A leucine on one of the target's short helices sat in the middle of the binding site, with small residues beside it and a lysine and an arginine toward the edges. The target was an HPr family phosphocarrier protein from Bacillota, and the binder was a helical minibinder of 85 residues. All structures here were computed and nothing was measured, so every effect on binding is a prediction.

Target sequence: MREFTVMFHSVNEIAQFATIANRQPFPVHFNYKDSRLDAKSILSLCALPLQTPVSVELPDRAADGSFLSDIAQFLCDPDA

Starting binder: NKLSFLFFTKEDLEKFIELFKQLANDTDDEELKKIIEQKIKEFEEFIEKIKNEELSEKEIEETFKKYDKFFLKYVIAKLEAEKNN

Backbone model:
């Protein structure tokens, strides 16, 4: 599993991320408040905070495709 | 799965409703707009039933998946239409 940090500044960005995640043949999950949220579920993603770094997790093999470039706009520094 | 619903605060519900109200206001299709607004109202009633403990765990899970699928389908279609502009 590979882990990245993302930040959403609006609910529209959450919707964009969910759209990208739904195109993928592999699972994508957020780890937030000891829960594992399905990134393919728009309702689940609305539980994520705005303006806050959150951890997203995907299979190691998923890093070989275009997914990372598609979500690059959301990536942030975990120290932010 | 239903523990995710317990995670669903008043603020989370407001974010969801805000998103879909924005999408409903952006559509030129008045029939689709009415459908989306009705689904938002139904979702608010669903949340109220959860708070009042009127639904079983199975009913909550099935209804959540139904609304999630409907709203996701609309979001994907809307965002893809915007890319073609």
């Amino acid at each position: 599993m590979r882990e990245f940090t993302v930040m959403f500044h609006s609910v529209n960005e959450i919707a964009q991320f969910a759209t990208i995640a739904n195109r993928q043949p592999f699972p994508v999950h957020f780890n937030y408040k000891d829960s594992r949220l399905d990134a393919k579920s728009i309702l689940s993603l609305c539980a994520l905070p705005l303006q806050t770094p959150v951890s997203v997790e995907l299979p190691d093999r998923a890093a070989d495709g275009s997914f990372l470039s598609d979500i690059a706009q959301f990536l942030c520094d975990p120290d932010a | 799965n239903k523990l995710s619903f317990l995670f669903f605060t008043k603020e989370d519900l407001e974010k969801f409703i805000e998103l879909f109200k924005q999408l409903a206001n952006d559509t030129d299709d008045e029939e689709l707009k009415k459908i989306i607004e009705q689904k938002i109202k139904e979702f608010e009633e669903f949340i109220e039933k959860i708070k009042n403990e009127e639904l079983s765990e199975k009913e909550i899970e099935e209804t959540f998946k139904k609304y999630d699928k409907f709203f996701l389908k609309y979001v994907i279609a809307k965002l893809e239409a915007e890319k073609n502009n």

In the starting model, the binder's Phe8, Phe16, Phe43 and Phe64 surrounded that leucine, the target's Leu43. The binder's fourth helix ran from there past the target's Ala15 and Thr19 to its Arg23. Each design below changed the parent, meaning the best binder so far, and replaced it only if the prediction improved.

With Glu80 changed to Gln, recognition of the target was predicted to deteriorate. Glu80, on the binder's fourth helix, had formed a salt bridge with the target's Arg23, whereas the neutral Gln found no lasting partner. The binder's Lys15 also lost its hydrogen bonds to the target backbone, so the missing charge may have been only part of the cost.

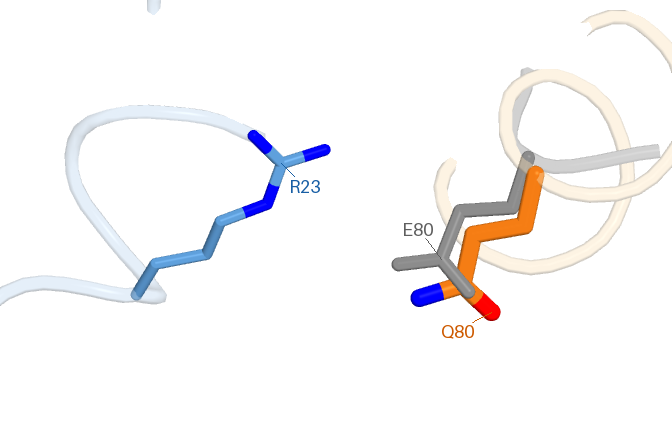
Glu80 to Gln beside the target's Arg23, with the old side chain in gray, the new one in orange and target residues in blue. Only one of the repeated predictions is pictured each time, with dashes for its possible hydrogen bonds; the description keeps to bonds found in a majority of the models.

Phe43 to Ile was flagged as lowering the computed affinity. From the third helix, the binder's Phe43 had rested against the target's Leu43, and with Ile the complex could not be modelled reliably. Ile is also hydrophobic, but shorter and branched near the backbone, so it probably could not fill the same space.

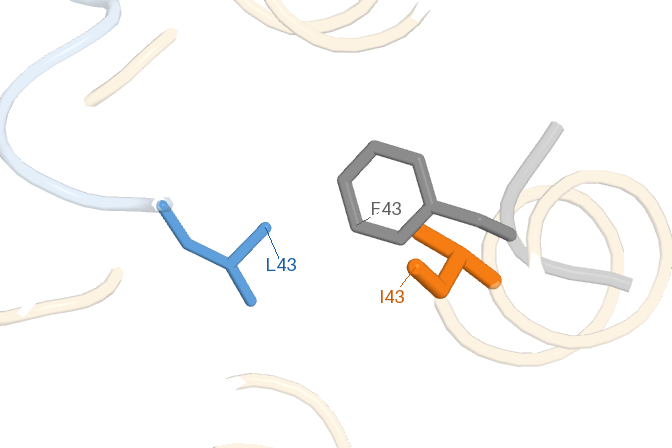
Phe43 to Ile, shown with the target's Leu43.

In the Glu61 to Ile mutant, predicted binding was diminished. Glu61, on the fourth helix, had made no persistent contact with the target, yet the variant's placement became uncertain. The contacts did not explain this result.

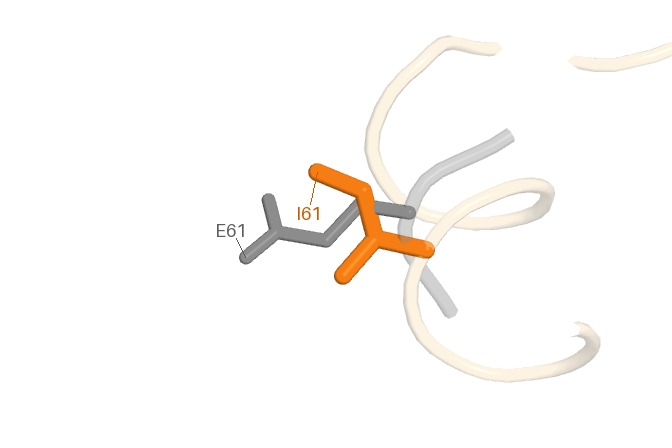
Glu61 to Ile, with no target residue near enough to draw.

For Leu72 to Tyr, the computed call was far worse. Leu72 had fitted against the target's Asn22 and Ile42 from the middle of the fourth helix. No trustworthy binding arrangement emerged with Tyr, which suggested too little room there for a rigid ring and its hydroxyl.

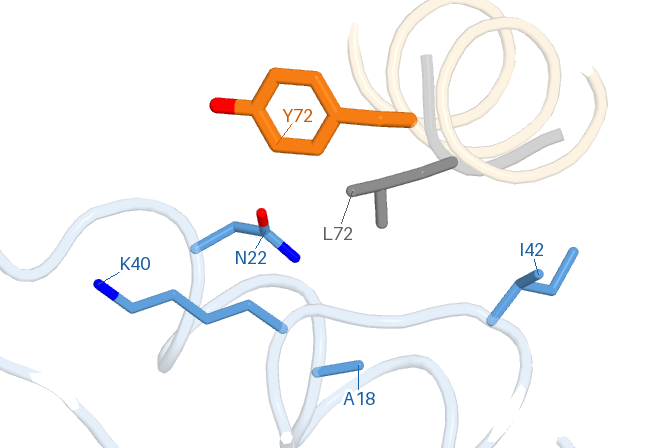
Leu72 to Tyr among the target's Ala18, Asn22, Lys40 and Ile42.

Introducing Asn in place of Phe64 was expected to lower binding sharply. This fourth-helix ring had covered part of the target's Leu43, and the variant did not settle convincingly on the target. A small polar amide was likely a poor substitute for a broad nonpolar surface against leucine.

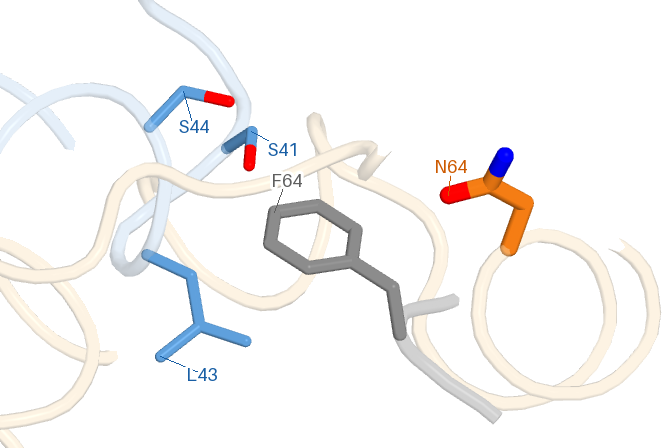
Phe64 to Asn, laid onto the parent's pose, with the target's Ser41, Leu43 and Ser44.

The Lys83 to Asp variant showed essentially no change in predicted affinity. Lys83, near the binder's C terminus, had held a positive charge close to the target's Arg23. Asp removed that pairing but formed no lasting contact, perhaps because it was too short. Elsewhere the binder's Asp12 traded the target's Ala47 for Tyr32 and Lys33, and the binder's Lys15 lost some of its hold. The parent was kept.

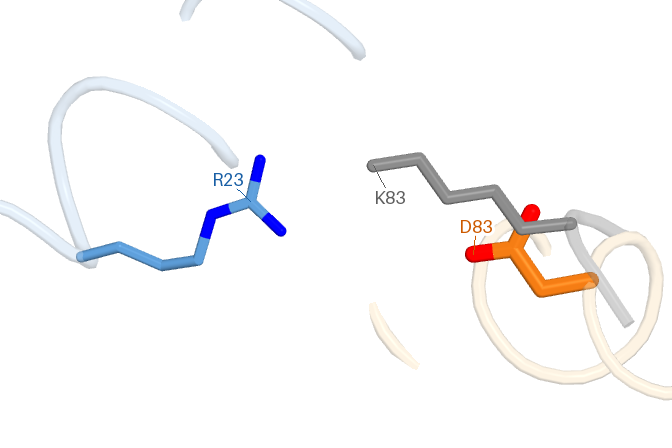
Lys83 to Asp, shown with the target's Arg23.

When Phe8 to Val and Phe20 to Tyr were made together, modelled recognition deteriorated badly. Phe8, on the first helix, had touched the target's Leu43, and Phe20, on the second, its Ile42. The double variant had no dependable placement. Either shrinking one ring or pushing a hydroxyl into nonpolar surroundings could have been responsible.

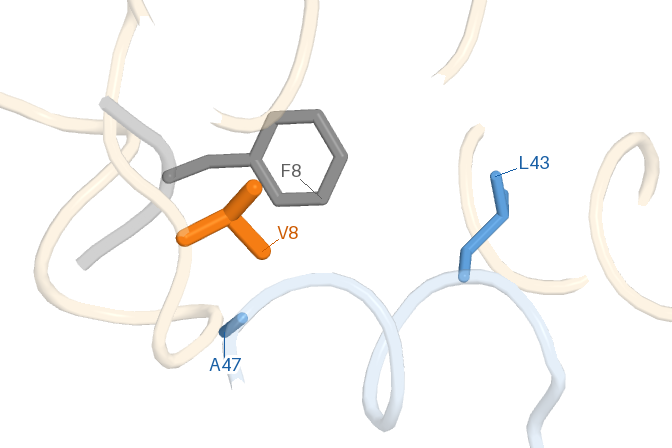
Phe8 to Val, laid onto the parent's pose, with the target's Leu43 and Ala47.

Leu79 to Val moved the predicted affinity up. Leu79, late in the fourth helix, had lain against the target's Ala15 and Gln16. Val kept both and added Thr19, while the binder's Val75 gained contact with the target's Ile42. A compact nonpolar side chain apparently let the helix sit more snugly on this surface. This design became the parent.

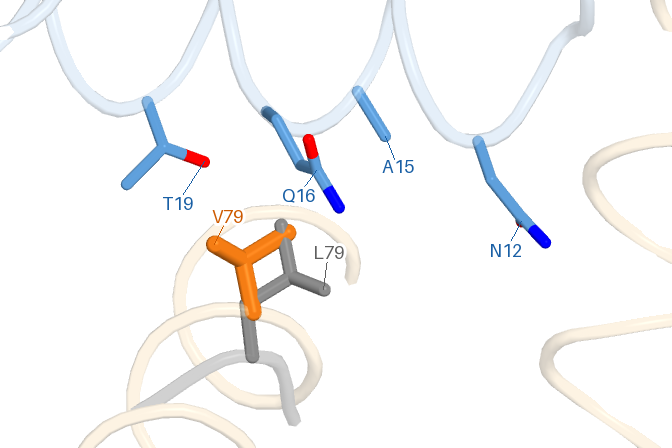
Leu79 to Val facing the target's Asn12, Ala15, Gln16 and Thr19.

In the mutant combining Asp68 to Thr with Glu80 to Arg, computed binding was greatly diminished. The binder's Asp68 had hydrogen bonded to the target's Ser41 and to the backbone of Ile42 and Leu43, as a carboxylate often does at the start of a helix. Glu80 only grazed the target's Thr19 and Arg23 in this parent. The variant could not be placed with confidence. Thr probably could not reproduce the network, and Arg would have brought like charge toward Arg23, but the two effects were not separated.

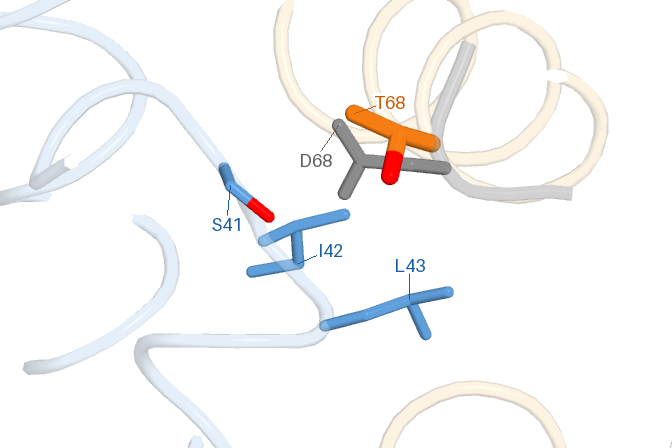
Asp68 to Thr, laid onto the parent's pose, with the target's Ser41, Ile42 and Leu43.

For Val79 to Glu, the prediction came out worse. Glu still reached the target's Gln16 and Thr19 but lost Ala15, which both Leu and Val had touched. That methyl group seemed better served by a nonpolar partner than by a long, charged one, and Val stayed.

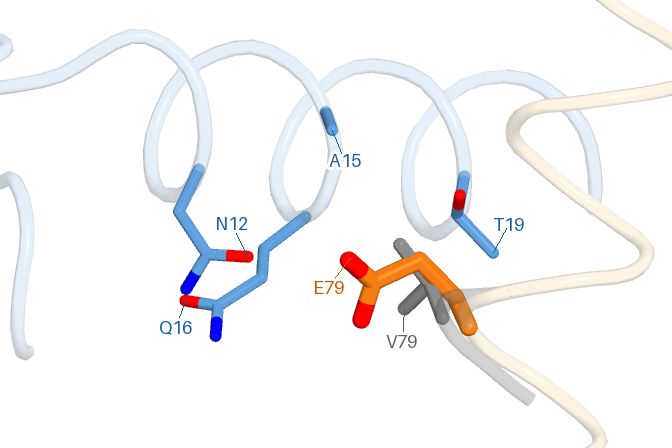
Val79 to Glu, with the target's Asn12, Ala15, Gln16 and Thr19.

Introducing Asp12 to Ser together with Lys83 to Glu was predicted to raise binding. On the second helix, Asp12 had simply leaned on the target's Ala47, whereas Ser hydrogen bonded to its backbone. Glu83 replaced the like-charge pairing with a salt bridge to the target's Arg23, which the shorter Asp had not managed. The binder's Phe7 also picked up the target's Tyr32. Either change could have supplied the gain, and both were carried forward.

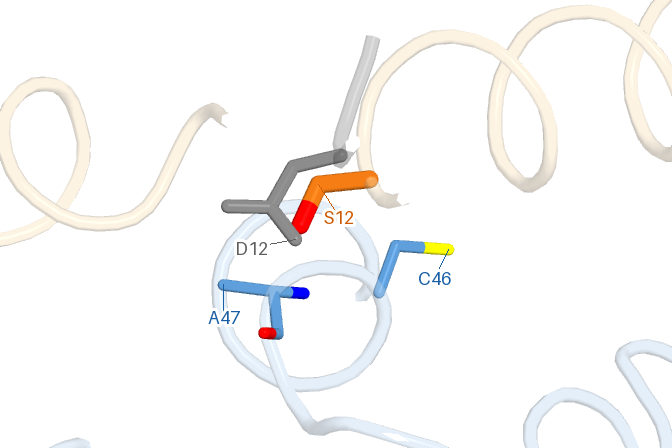
Asp12 to Ser beside the target's Cys46 and Ala47.

The variant with Phe64 to Val and Asp68 to His showed a large loss in computed affinity. Val still touched the target's Leu43, though with a smaller side chain. His kept a hydrogen bond to the backbone of the target's Ile42 but lost those to Ser41 and the Leu43 backbone, and the binder's first helix shed contacts too. A thinner network and less cover for the leucine were both plausible causes.

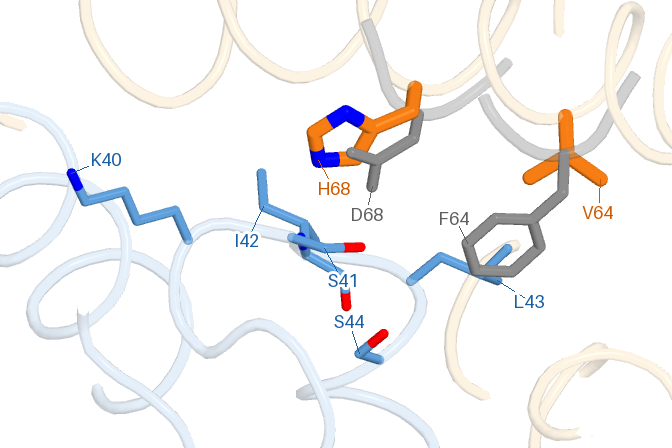
Phe64 to Val and Asp68 to His, with the target's Lys40, Ser41, Ile42, Leu43 and Ser44.

With Phe7 changed to Glu, recognition was expected to deteriorate. In this parent the first-helix ring had spread over the target's Tyr32, Lys33, Ser35 and Leu37, and Glu held on to none of them. The binder's Phe8 gained contacts and its Glu11 paired with the target's Lys33, but these apparently did not make up for the loss.

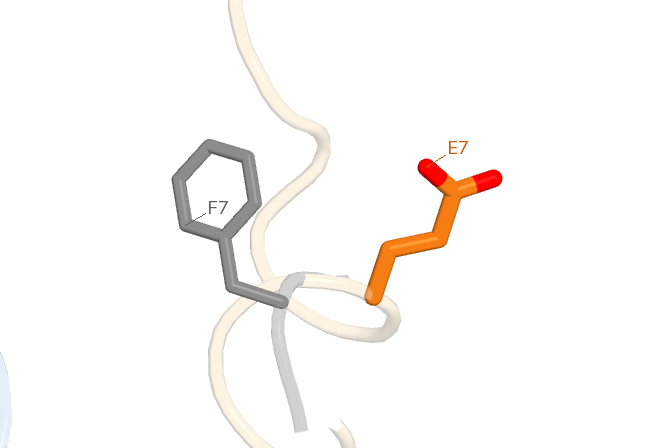
Phe7 to Glu, with the parent laid onto the new pose and no target residue close enough to draw.

Phe16 to Leu was flagged as raising the modelled affinity. From the second helix, Leu met the same target residues as Phe had, Leu43 and Cys46. The binder's Ser12 settled against the target's Ala47, while its Phe8 left Leu43 and its Ser4 lost a hydrogen bond to the target's Ser44. The smaller side chain may have fitted more easily, though the contacts gave no clear reason. This design became the parent.

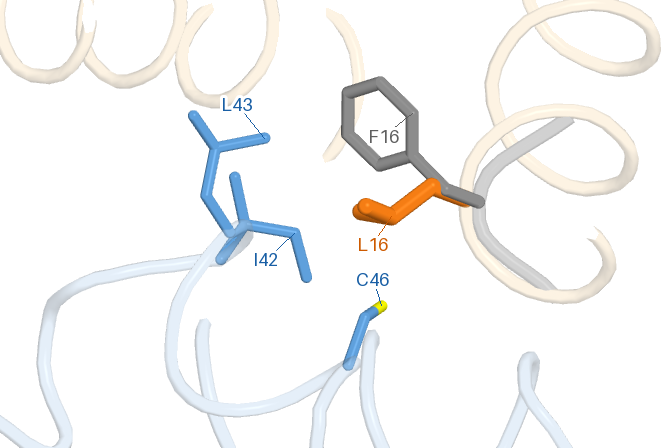
Phe16 to Leu next to the target's Ile42, Leu43 and Cys46.

In the mutant carrying Asp26 to Glu and Tyr67 to Phe, predicted binding was preserved. Position 26, on the second helix, did not engage the target with either acid, and both rings at position 67, on the fourth, only brushed the target's Leu43. These conservative changes were not kept.

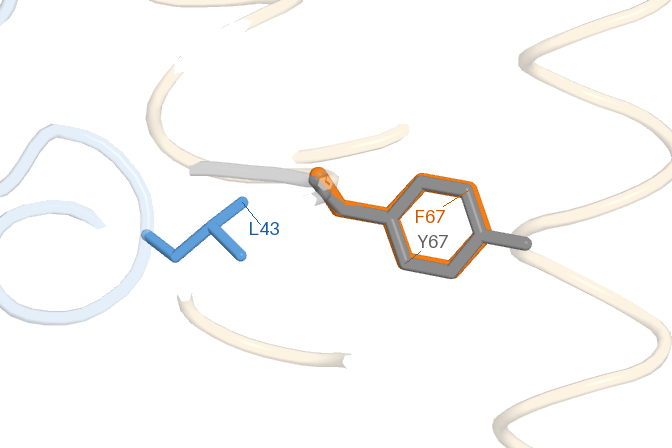
Tyr67 to Phe, shown with the target's Leu43.

For Glu61 to Val, the computed call was no real difference, and the parent stood. Neither side chain had a lasting contact with the target. Val's chemical similarity to Ile, which had fared worse in an earlier parent, argued against a simple need for charge here.

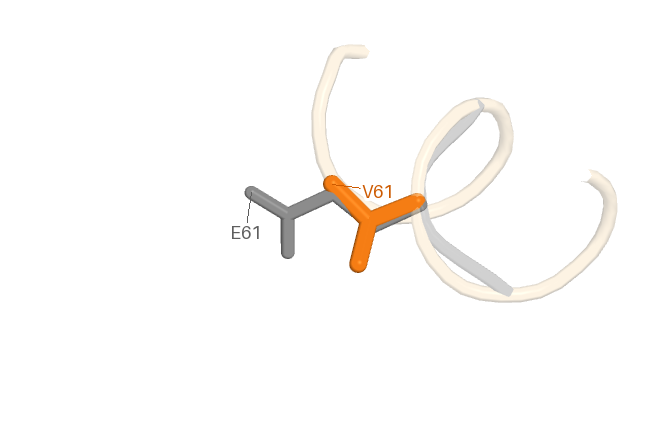
Glu61 to Val, with no target residue within drawing distance.

Introducing Phe5 to Leu and Leu6 to Lys was predicted to leave binding about intact. The first helix lay differently in this parent, with Phe5 against the target's Tyr32, Lys33 and Ser35, and Leu6 against its Ser44 and Ala47. Leu5 let go of the target, while Lys6 switched to a hydrogen bond with Ser35. This edge of the interface seemed able to trade contacts, and neither change was retained.

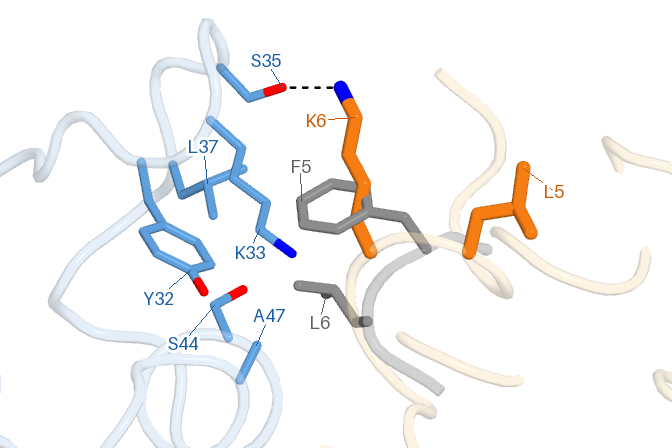
Phe5 to Leu and Leu6 to Lys, with the target's Tyr32, Lys33, Ser35, Leu37, Ser44 and Ala47.

The Phe7 to Glu variant, now made in the Leu16 parent, showed a large loss in predicted affinity. Phe7 had no persistent target contact here, and Glu gained a salt bridge to the target's Lys33. However, the binder's Leu16, Leu19 and Phe20 lost their respective contacts with the target's Cys46, Ile42 and Leu43. In both Glu7 designs the binder's Phe8 moved onto the target's Leu37 and Ser44, suggesting that the change repositioned the first helix unfavorably.

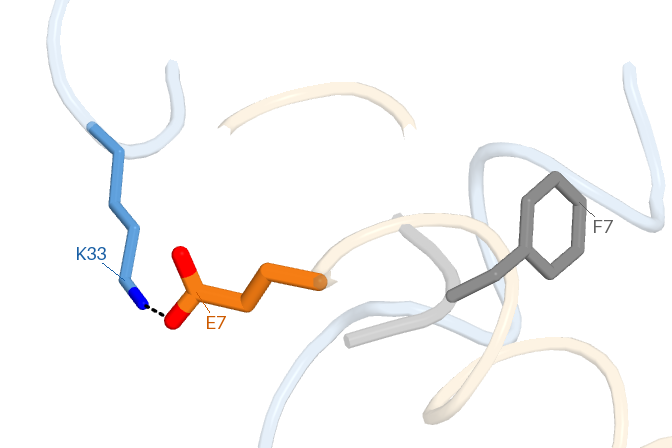
Phe7 to Glu, shown with the target's Lys33.

The best design overall carried Asp12 to Ser, Phe16 to Leu, Leu79 to Val and Lys83 to Glu. It was predicted to bind far better than the start, and its interface was modelled with confidence.

Final binder: NKLSFLFFTKESLEKLIELFKQLANDTDDEELKKIIEQKIKEFEEFIEKIKNEELSEKEIEETFKKYDKFFLKYVIAKVEAEENN

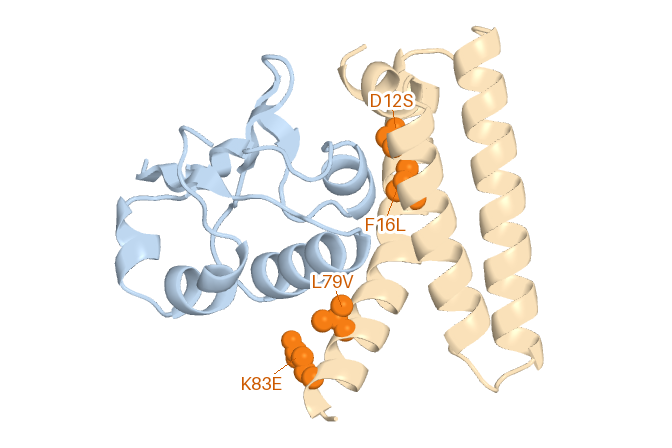
The final complex, with the target in pale blue, the binder in pale orange and the side chains that differ from the start as orange spheres.

The predictions favored a nonpolar enclosure for the target's Leu43, built from the binder's Leu16, Phe20, Phe43 and Phe64. Leu outdid Phe at position 16, but replacing the rings at 43 or 64 fared poorly. Beside this cluster, the binder's Asp68 hydrogen bonded to the target's Ser41 and adjacent backbone, and both designs that replaced it fared far worse, although each carried a second change. The binder's Lys15 added hydrogen bonds to the backbone of the target's Cys46 and Leu48.

Along the fourth helix, the models preferred modest aliphatic side chains, with Leu72 against the target's Asn22 and Ile42, and Val79 against its Ala15, Gln16 and Thr19. Glu80 and Glu83 both paired with the target's Arg23 in the final model, and the small Ser12, adopted together with Glu83, sat by its Ala47. The predictions argued against Tyr at binder position 72, acids at 7 or 79, a neutral amide at 80, and any salt bridge gained at the expense of the central nonpolar contacts.